The target is peptide methionine sulfoxide reductase MsrA from the Parcubacteria group, an enzyme that reduces oxidized methionine: MRAYQMENKNIHTIVFGGGCFWCTEAVFKMLKGVMSVTPGYAGGVKENPTYEEVSSGKTGYAEVVRIEYDGEKISLRDLLTVFFGTHDPTTPNRQGNDIGSQYRSAVFYTNEEQRNEAEKFIKELNDSAHEGKPVVTDKTA
The binder is a 70-residue minibinder, and its starting design reads: VYEEFRFDPNMSEEEAEERLERMAEELNELLEELRRNRGDERASRYILREIEELLRAMREFLIAMREAAR

The binding effects described here, like the structures, come from computation; none has been measured in the laboratory.

The site on the target has two characters. One part is mostly nonpolar: Trp22, Cys23, Ala26, Val27 and Met30 on a helix, followed by Leu31 and Lys32 in a loop. The other part is more polar: Lys73, Ile74 and Ser75 in a loop, then Arg77, Asp78, Thr81, Val82 and Gly85 on a helix, with Thr86 just after it.

The binder lays two helices across this surface. In helix 1 of the starting design, Ala24 rests on the target's Met30, Leu27 on Leu31, and Leu31 on Val82. Asn28 hydrogen-bonds to the backbone of Met30 and Lys32, and Arg35 forms a salt bridge with Asp78. In helix 2, Leu55 covers Val82, Gly85 and Thr86, Arg59 hydrogen-bonds to the backbone of Thr86, Leu62 sits on Trp22 and Ala26, and Arg66 lies against Trp22. At each step below, ask what the substituted side chain would meet before reading on.

## Mutant 1: L34R, E52L, R59V

These three substitutions, one in helix 1 and two in helix 2, give a mutant that scores above the starting design, so it becomes the baseline. Leu34 and Glu52 have no steady contact beforehand. Arg34 now hydrogen-bonds to the target's Thr81 and lies along Arg77, despite the like charges. Leu52 makes light contact with Thr81 and Gly85. Val59 gives up the hydrogen bond of Arg59 but still rests on Thr86. The new contacts of Arg34 probably help, though the three changes are not separated.

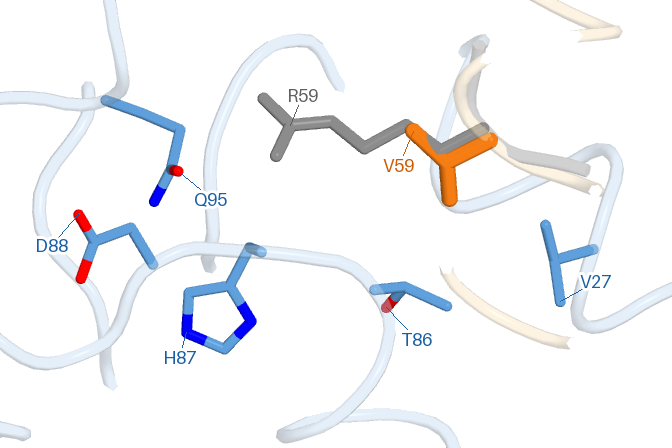
R59V, with the target's Val27, Thr86, His87, Asp88 and Gln95; the old side chain is gray, the new one orange and the target's residues blue. The close-ups each come from a single predicted structure, whose polar contacts are dashed; only those that persist from model to model count as bonds in the text.

## Mutant 2: S12T

This single substitution lies in the loop before helix 1, and it leaves the predicted binding essentially unchanged. The baseline stays. Neither Ser12 nor Thr12 has a steady contact with the target, and the two side chains are both small and carry a hydroxyl. Elsewhere, the binder's Met58 picks up Val27 and its Val59 picks up Cys23, without a visible effect on the ranking.

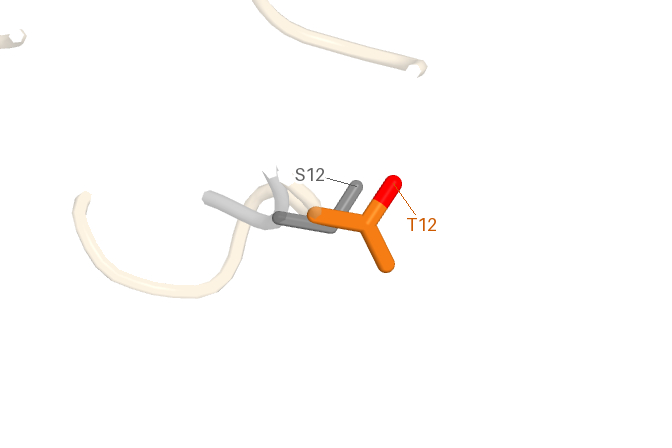
S12T, with no target residue close enough to be drawn.

## Mutant 3: L27I, R35W, L52A

With two substitutions in helix 1 and one in helix 2, this mutant ranks far lower than the baseline, which is kept. In the baseline, Arg35 forms a salt bridge with the target's Asp78 and hydrogen-bonds to the backbone of Lys73; Trp35 has no steady contact at all. Ile27 only grazes Leu31, where Leu27 sits firmly, and Ala52 loses the light touches on Thr81 and Gly85. The missing positive charge opposite Asp78 is a likely part of the cost, but all three positions lose contact together.

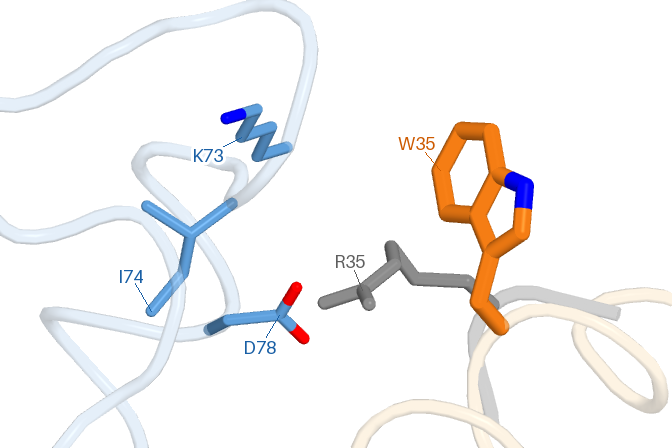
R35W, with the target's Lys73, Ile74 and Asp78.

## Mutant 4: R34Q, R35M, L62F, R66I

Here two arginines of helix 1 and two residues of helix 2 change, and the mutant is predicted to weaken binding. The baseline is unchanged. Phe62 actually gains contact: Leu62 rests on the target's Ala26, while Phe62 also reaches Trp22, Cys23, Val27 and Met30. Ile66 stays on Trp22, as Arg66 does. The losses are in helix 1, where Gln34 has no steady contact and Met35 only brushes Lys73, Ser75 and Asp78. Neutral side chains cannot pair with the charge of Asp78, which may outweigh the extra aromatic contact.

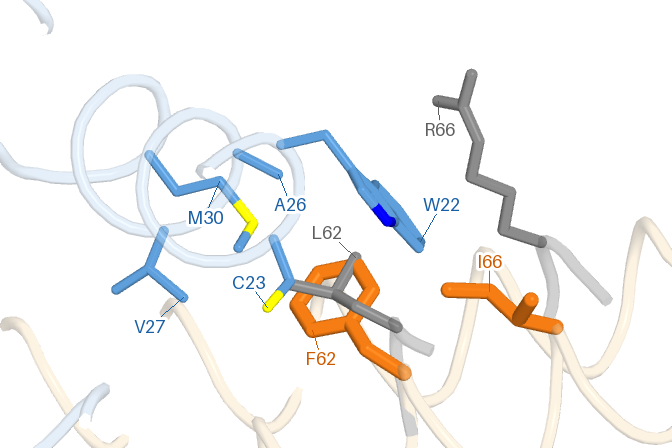
L62F and R66I, with the target's Trp22, Cys23, Ala26, Val27 and Met30.

## Mutant 5: L20M, R34D, R35K, L55Y

Three substitutions in helix 1 and one in helix 2 make a mutant whose modelled interaction is much weaker than the baseline's, so nothing is carried forward. Met20 keeps the contact of Leu20 with the target's Met30, and Tyr55 keeps those of Leu55 while adding Val27. Asp34, however, replaces a hydrogen bond to Thr81 with a negative charge close to Asp78, and repulsion there is a plausible cause. Lys35 keeps the positive charge of Arg35 but loses its salt bridge, and merely skims Glu72 and Lys73.

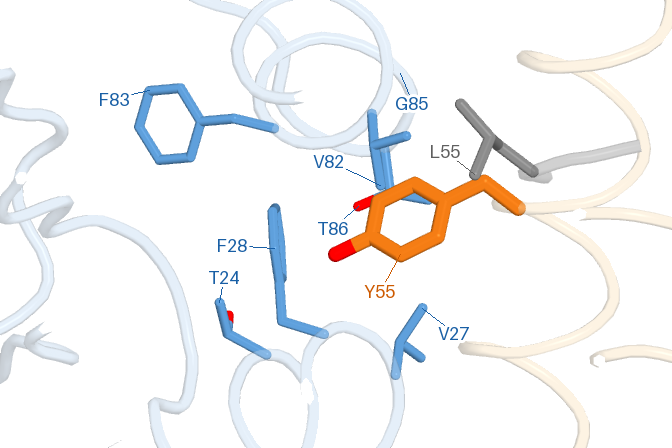
L55Y, with the target's Thr24, Val27, Phe28, Val82, Phe83, Gly85 and Thr86.

## Mutant 6: R34E, R35M, L52F

This mutant again alters both arginines of helix 1, along with Leu52 in helix 2, and it scores level with the baseline, which stays. Met35 loses every steady contact of Arg35. Glu34 forms a salt bridge with the target's Arg77 but sits near the like-charged Asp78. Phe52 spreads over Thr81, Gly85 and Leu125, more than Leu52 covers, while Asn28 lets go of Leu31. The binder's unchanged Arg38 now forms a salt bridge with Asp78, which may make up for the loss of Arg35.

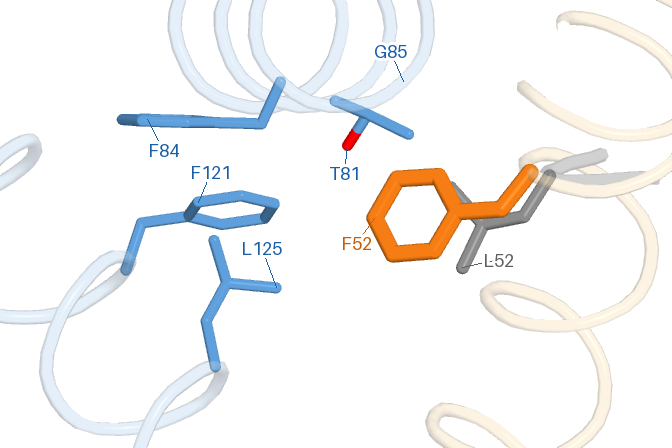
L52F, with the target's Thr81, Phe84, Gly85, Phe121 and Leu125.

## Mutant 7: L52N, L55Q, L62Y

All three substitutions put more polar side chains on helix 2, and the predicted binding is weaker than the baseline's. The baseline holds. Gln55 gains a hydrogen bond to the backbone of the target's Val82 and stays on Gly85 and Thr86, but no longer covers the Val82 side as Leu55 does. Asn52 loses its touch on Thr81. Tyr62 widens its contact from Ala26 to Trp22 and Cys23 as well. A plausible reading is that polar groups at 52 and 55 suit this surface less well than leucine.

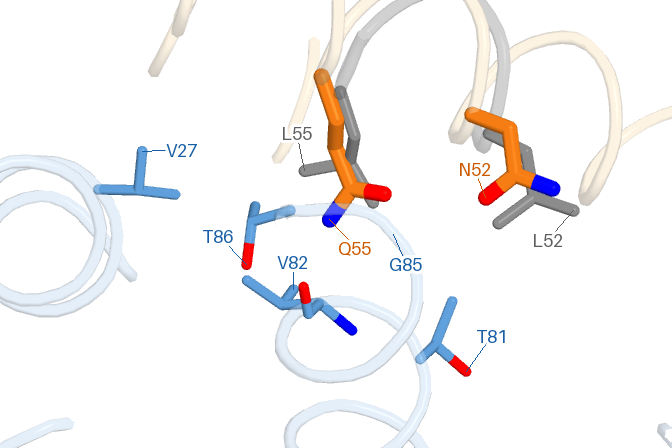
L55Q and L52N, with the target's Val27, Thr81, Val82, Gly85 and Thr86.

## Mutant 8: L31K, R34Y, V59S

Two positions in helix 1 and one in helix 2 change, and the mutant ranks far below the baseline, which remains in place. In the baseline, Leu31 lies against the target's Asp78, Arg34 hydrogen-bonds to Thr81, and Val59 rests on Thr86. For the mutant, the model settles on no reliable placement of the binder, so its new contacts cannot be read. They therefore offer no explanation, and no single substitution can be blamed.

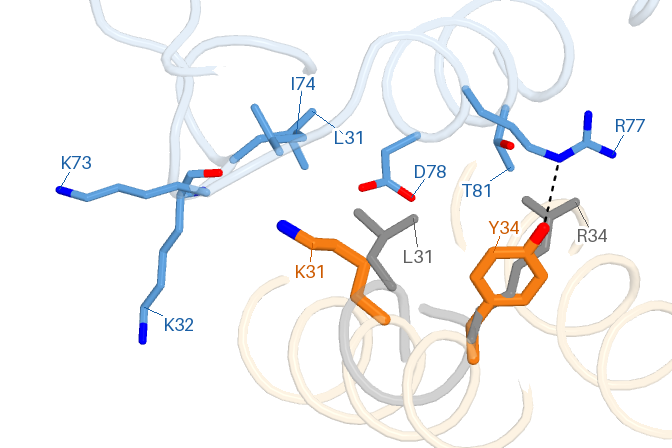
L31K and R34Y, with the target's Leu31, Lys32, Lys73, Ile74, Arg77, Asp78 and Thr81.

## Mutant 9: N28H, L48A, L55E

One substitution in helix 1 and two in helix 2 produce a mutant predicted to bind less strongly than the baseline, so the baseline stands. His28 keeps contact with the target's Lys32 but loses the hydrogen bonds of Asn28 to the backbone of Met30 and Lys32. Ala48 no longer reaches Thr81, and Glu55 comes off Val82. Arg34 gains a salt bridge with Asp78, yet the ranking still falls. A charged group in place of Leu55, beside nonpolar Val82, is one likely contributor.

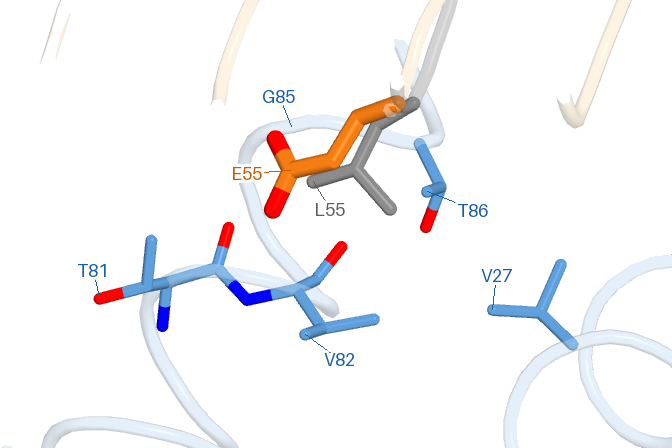
L55E, with the target's Val27, Thr81, Val82, Gly85 and Thr86.

## Mutant 10: L31D, R34E, L48Y, L52D

This mutant brings three acidic side chains and one tyrosine to the interface, and its predicted binding is far weaker. The baseline is retained. Asp31 and Glu34 both sit close to the target's Asp78, although Glu34 also pairs with Arg77, and Arg38 forms a salt bridge with Asp78. Tyr48 makes firmer contact with Thr81 than Leu48 does, while Asp52 only brushes Gly85. Glu34 is also present in mutant 6, which holds level, so repulsion between Asp31 and Asp78 is a reasonable suspect, though not an isolated one.

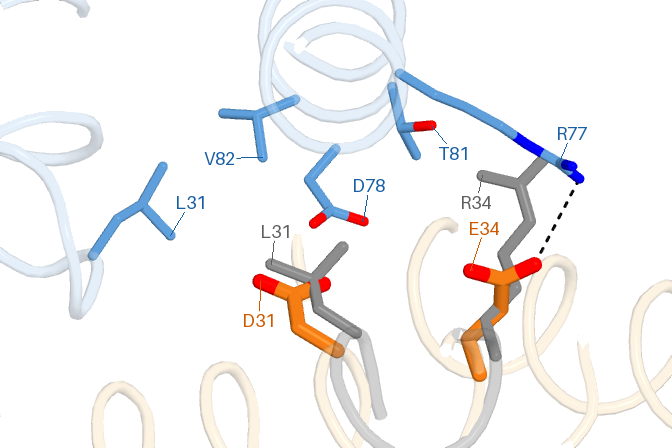
R34E and L31D, with the target's Leu31, Arg77, Asp78, Thr81 and Val82.

## Mutant 11: L20K

A single substitution near the start of helix 1 swaps a nonpolar side chain for a charged one, and the mutant ranks about even with the baseline, which is kept. Leu20 rests on the target's Met30, and so does Lys20. The long carbon chain of lysine probably supplies enough nonpolar surface to replace the leucine here.

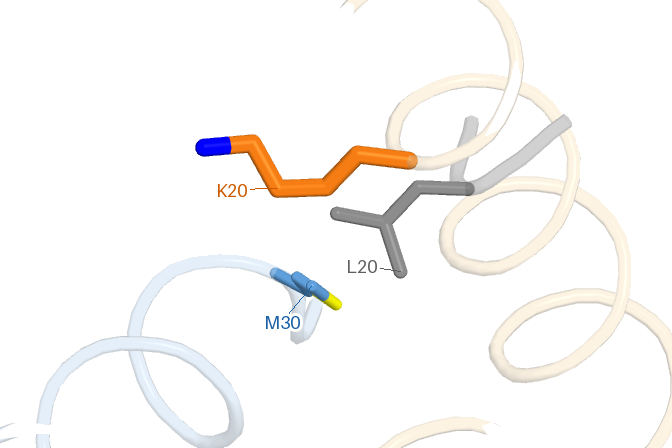
L20K, with the target's Met30.

## Mutant 12: E4Q, S12T, A24G, L48H

Two loop substitutions join one in each helix, and this mutant scores above the baseline. It becomes the new baseline, with all four changes carried forward. Positions 4 and 12 have no steady contact before or after. Gly24 has less contact with the target's Met30 than Ala24, and His48 touches Thr81 as lightly as Leu48. The gains are at unchanged residues: Arg34 adds a salt bridge with Asp78 and sits more closely on Thr81, and Met58 reaches Val27. These may help, but mutant 9 gains the same salt bridge and ranks lower, so the cause stays open.

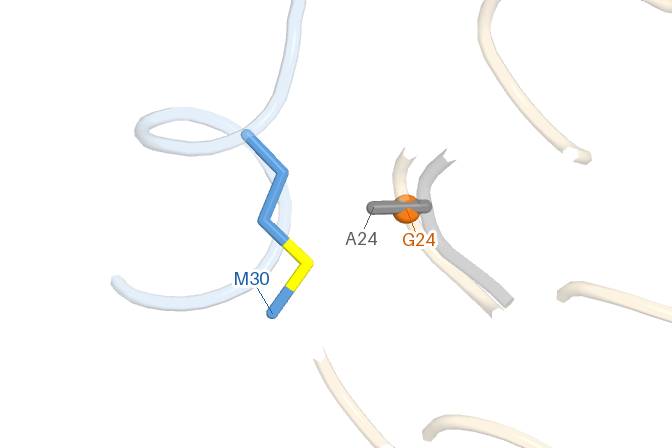
A24G, with the target's Met30.

## Mutant 13: R66N

This lone substitution sits near the end of helix 2, and the modelled interaction is neither clearly stronger nor clearly weaker. The baseline stays. Arg66 lies against the target's Trp22, and the shorter, uncharged Asn66 does too. The positive charge therefore seems unimportant at this position.

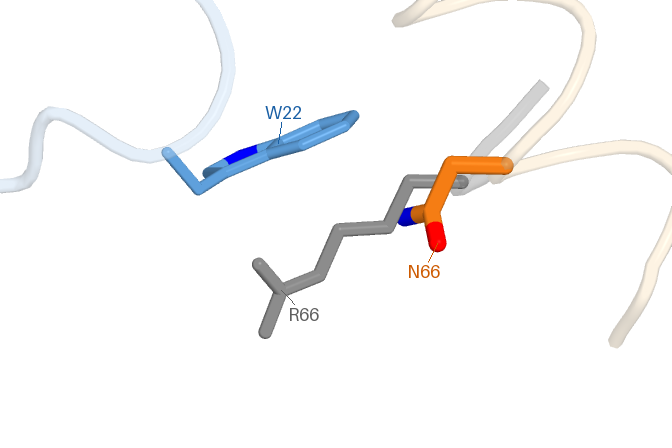
R66N, with the target's Trp22.

## Mutant 14: L27F, R34K, M58I

Three interface residues change to side chains of broadly similar character, and the mutant falls far below the baseline, which is retained. Phe27 keeps the target's Leu31 and adds Val82. Lys34 keeps the salt bridge with Asp78 but loses both the hydrogen bond to Thr81 and the packing there. Ile58 holds Met30 but drops Val27. Around them, Arg35 loses its packing on Asp78 and Leu62 its contact with Cys23. Positive charge alone does not seem to replace what Arg34 does, though the other two substitutions may share the cost.

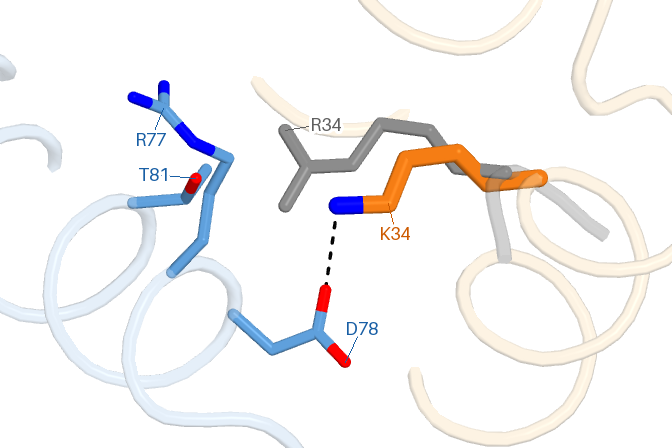
R34K, with the target's Arg77, Asp78 and Thr81.

## Mutant 15: V1N

The only substitution is at the first residue of the binder, in a loop, and the mutant is predicted to strengthen binding. It becomes the baseline. Neither Val1 nor Asn1 has a steady contact with the target, so the contacts do not explain the gain. Since the substitution is alone, the predicted improvement does belong to it.

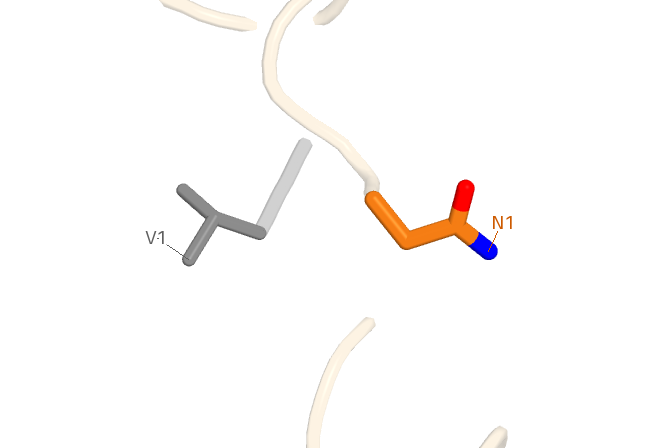
V1N, with no target residue close enough to be drawn.

## Mutant 16: N28L, L55M, V59W, L62W

One position in helix 1 and three in helix 2 change at once, and this mutant ranks far lower than the baseline, which stays. Before the change, Asn28 hydrogen-bonds to the backbone of the target's Met30 and Lys32, Leu55 covers Thr81, Val82, Gly85 and Thr86, Val59 touches Cys23 and Thr86, and Leu62 sits on Trp22, Cys23 and Ala26. Afterwards the model gives no dependable placement, so the new contacts are unknown. Two bulky tryptophans may crowd the surface, but nothing here confirms it.

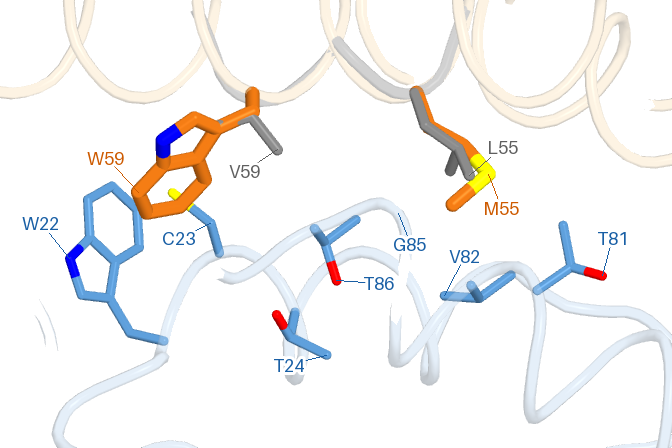
L55M and V59W, with the mutant laid onto the earlier design's pose and the target's Trp22, Cys23, Thr24, Thr81, Val82, Gly85 and Thr86.

## Mutant 17: G24K, I51T, L55Q

With one substitution in helix 1 and two in helix 2, the mutant has far weaker predicted binding than the baseline, which is kept. Lys24 gains firm contact with the target's Met30, but Leu20 loses that same residue and Met58 loses Val27. Thr51 grazes Thr81 just as Ile51 does. Gln55 still covers Val82, Gly85 and Thr86 and adds hydrogen bonds to the backbone of Thr81 and Val82. As in mutant 7, those bonds do not rescue the ranking; the poorer nonpolar character of glutamine is a possible reason.

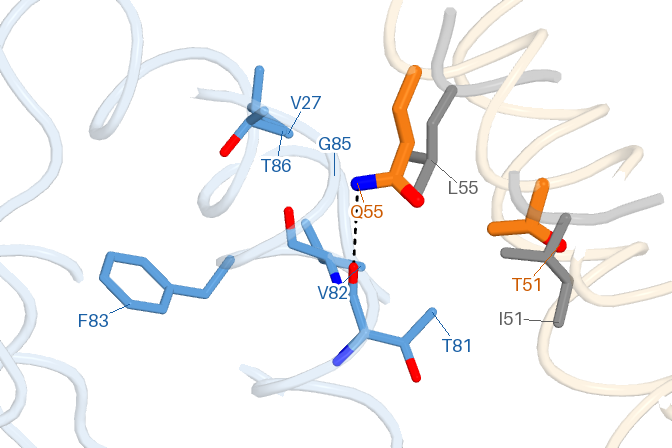
L55Q and I51T, with the target's Thr81, Val82, Val27, Phe83, Gly85 and Thr86.

## Mutant 18: E60D

This one substitution in helix 2 shortens an acidic side chain, and the mutant scores on a par with the baseline. The baseline stays. Neither Glu60 nor Asp60 has a steady contact with the target, and the charge is the same, so little change is to be expected.

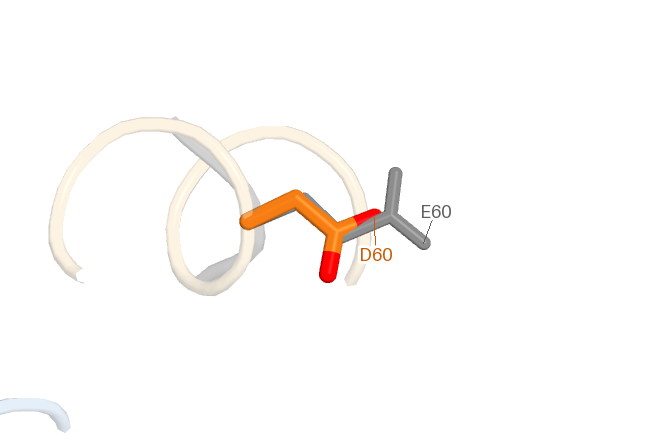
E60D, with no target residue close enough to be drawn.

## The best design

The best design is mutant 15, which carries V1N, E4Q, S12T, A24G, L34R, L48H, E52L and R59V relative to the start. It is predicted to bind far more strongly than the starting design: NYEQFRFDPNMTEEEAEERLERMGEELNELLEERRRNRGDERASRYIHREILELLRAMVEFLIAMREAAR

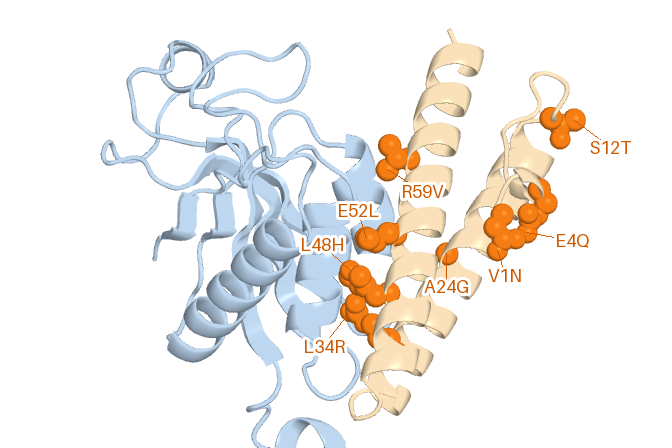
The whole final complex, with the target pale blue, the binder pale orange and the side chains that differ from the start shown as orange spheres.

## What this target wants from a binder

The predictions favor a nonpolar strip on helix 2. Leu55 faces the target's Thr81, Val82, Gly85 and Thr86, and every mutant that replaces it, with Tyr, Gln, Glu or Met, ranks lower, though always alongside other changes. Leu62 belongs on Trp22, Cys23 and Ala26; larger aromatics there can add contacts, but no mutant carrying one ranks higher. Met58 spans Val27 and Met30, and a compact Val59 suits Cys23 and Thr86.

On helix 1, the predictions favor arginine at 34 and 35, facing Asp78, Thr81 and the backbone of Lys73. Lysine appears at each position only in mutants that rank far lower. The pair is not strictly essential, since mutant 6 holds level without it while Arg38 pairs with Asp78. Asn28 is best kept for its hydrogen bonds to the backbone of Met30 and Lys32, and Leu27 for its fit on Leu31. Leu31 should stay nonpolar, as both charged replacements come in mutants that fall far.

Other positions are forgiving: 20 accepts lysine, 66 accepts asparagine, and 12 and 60 tolerate close relatives. Position 1 matters in the predictions for reasons the contacts do not show.

What to avoid, as far as combined changes can tell, is added negative charge near Asp78, polar or charged replacements for Leu55, and the assumption that more contacts mean stronger predicted binding.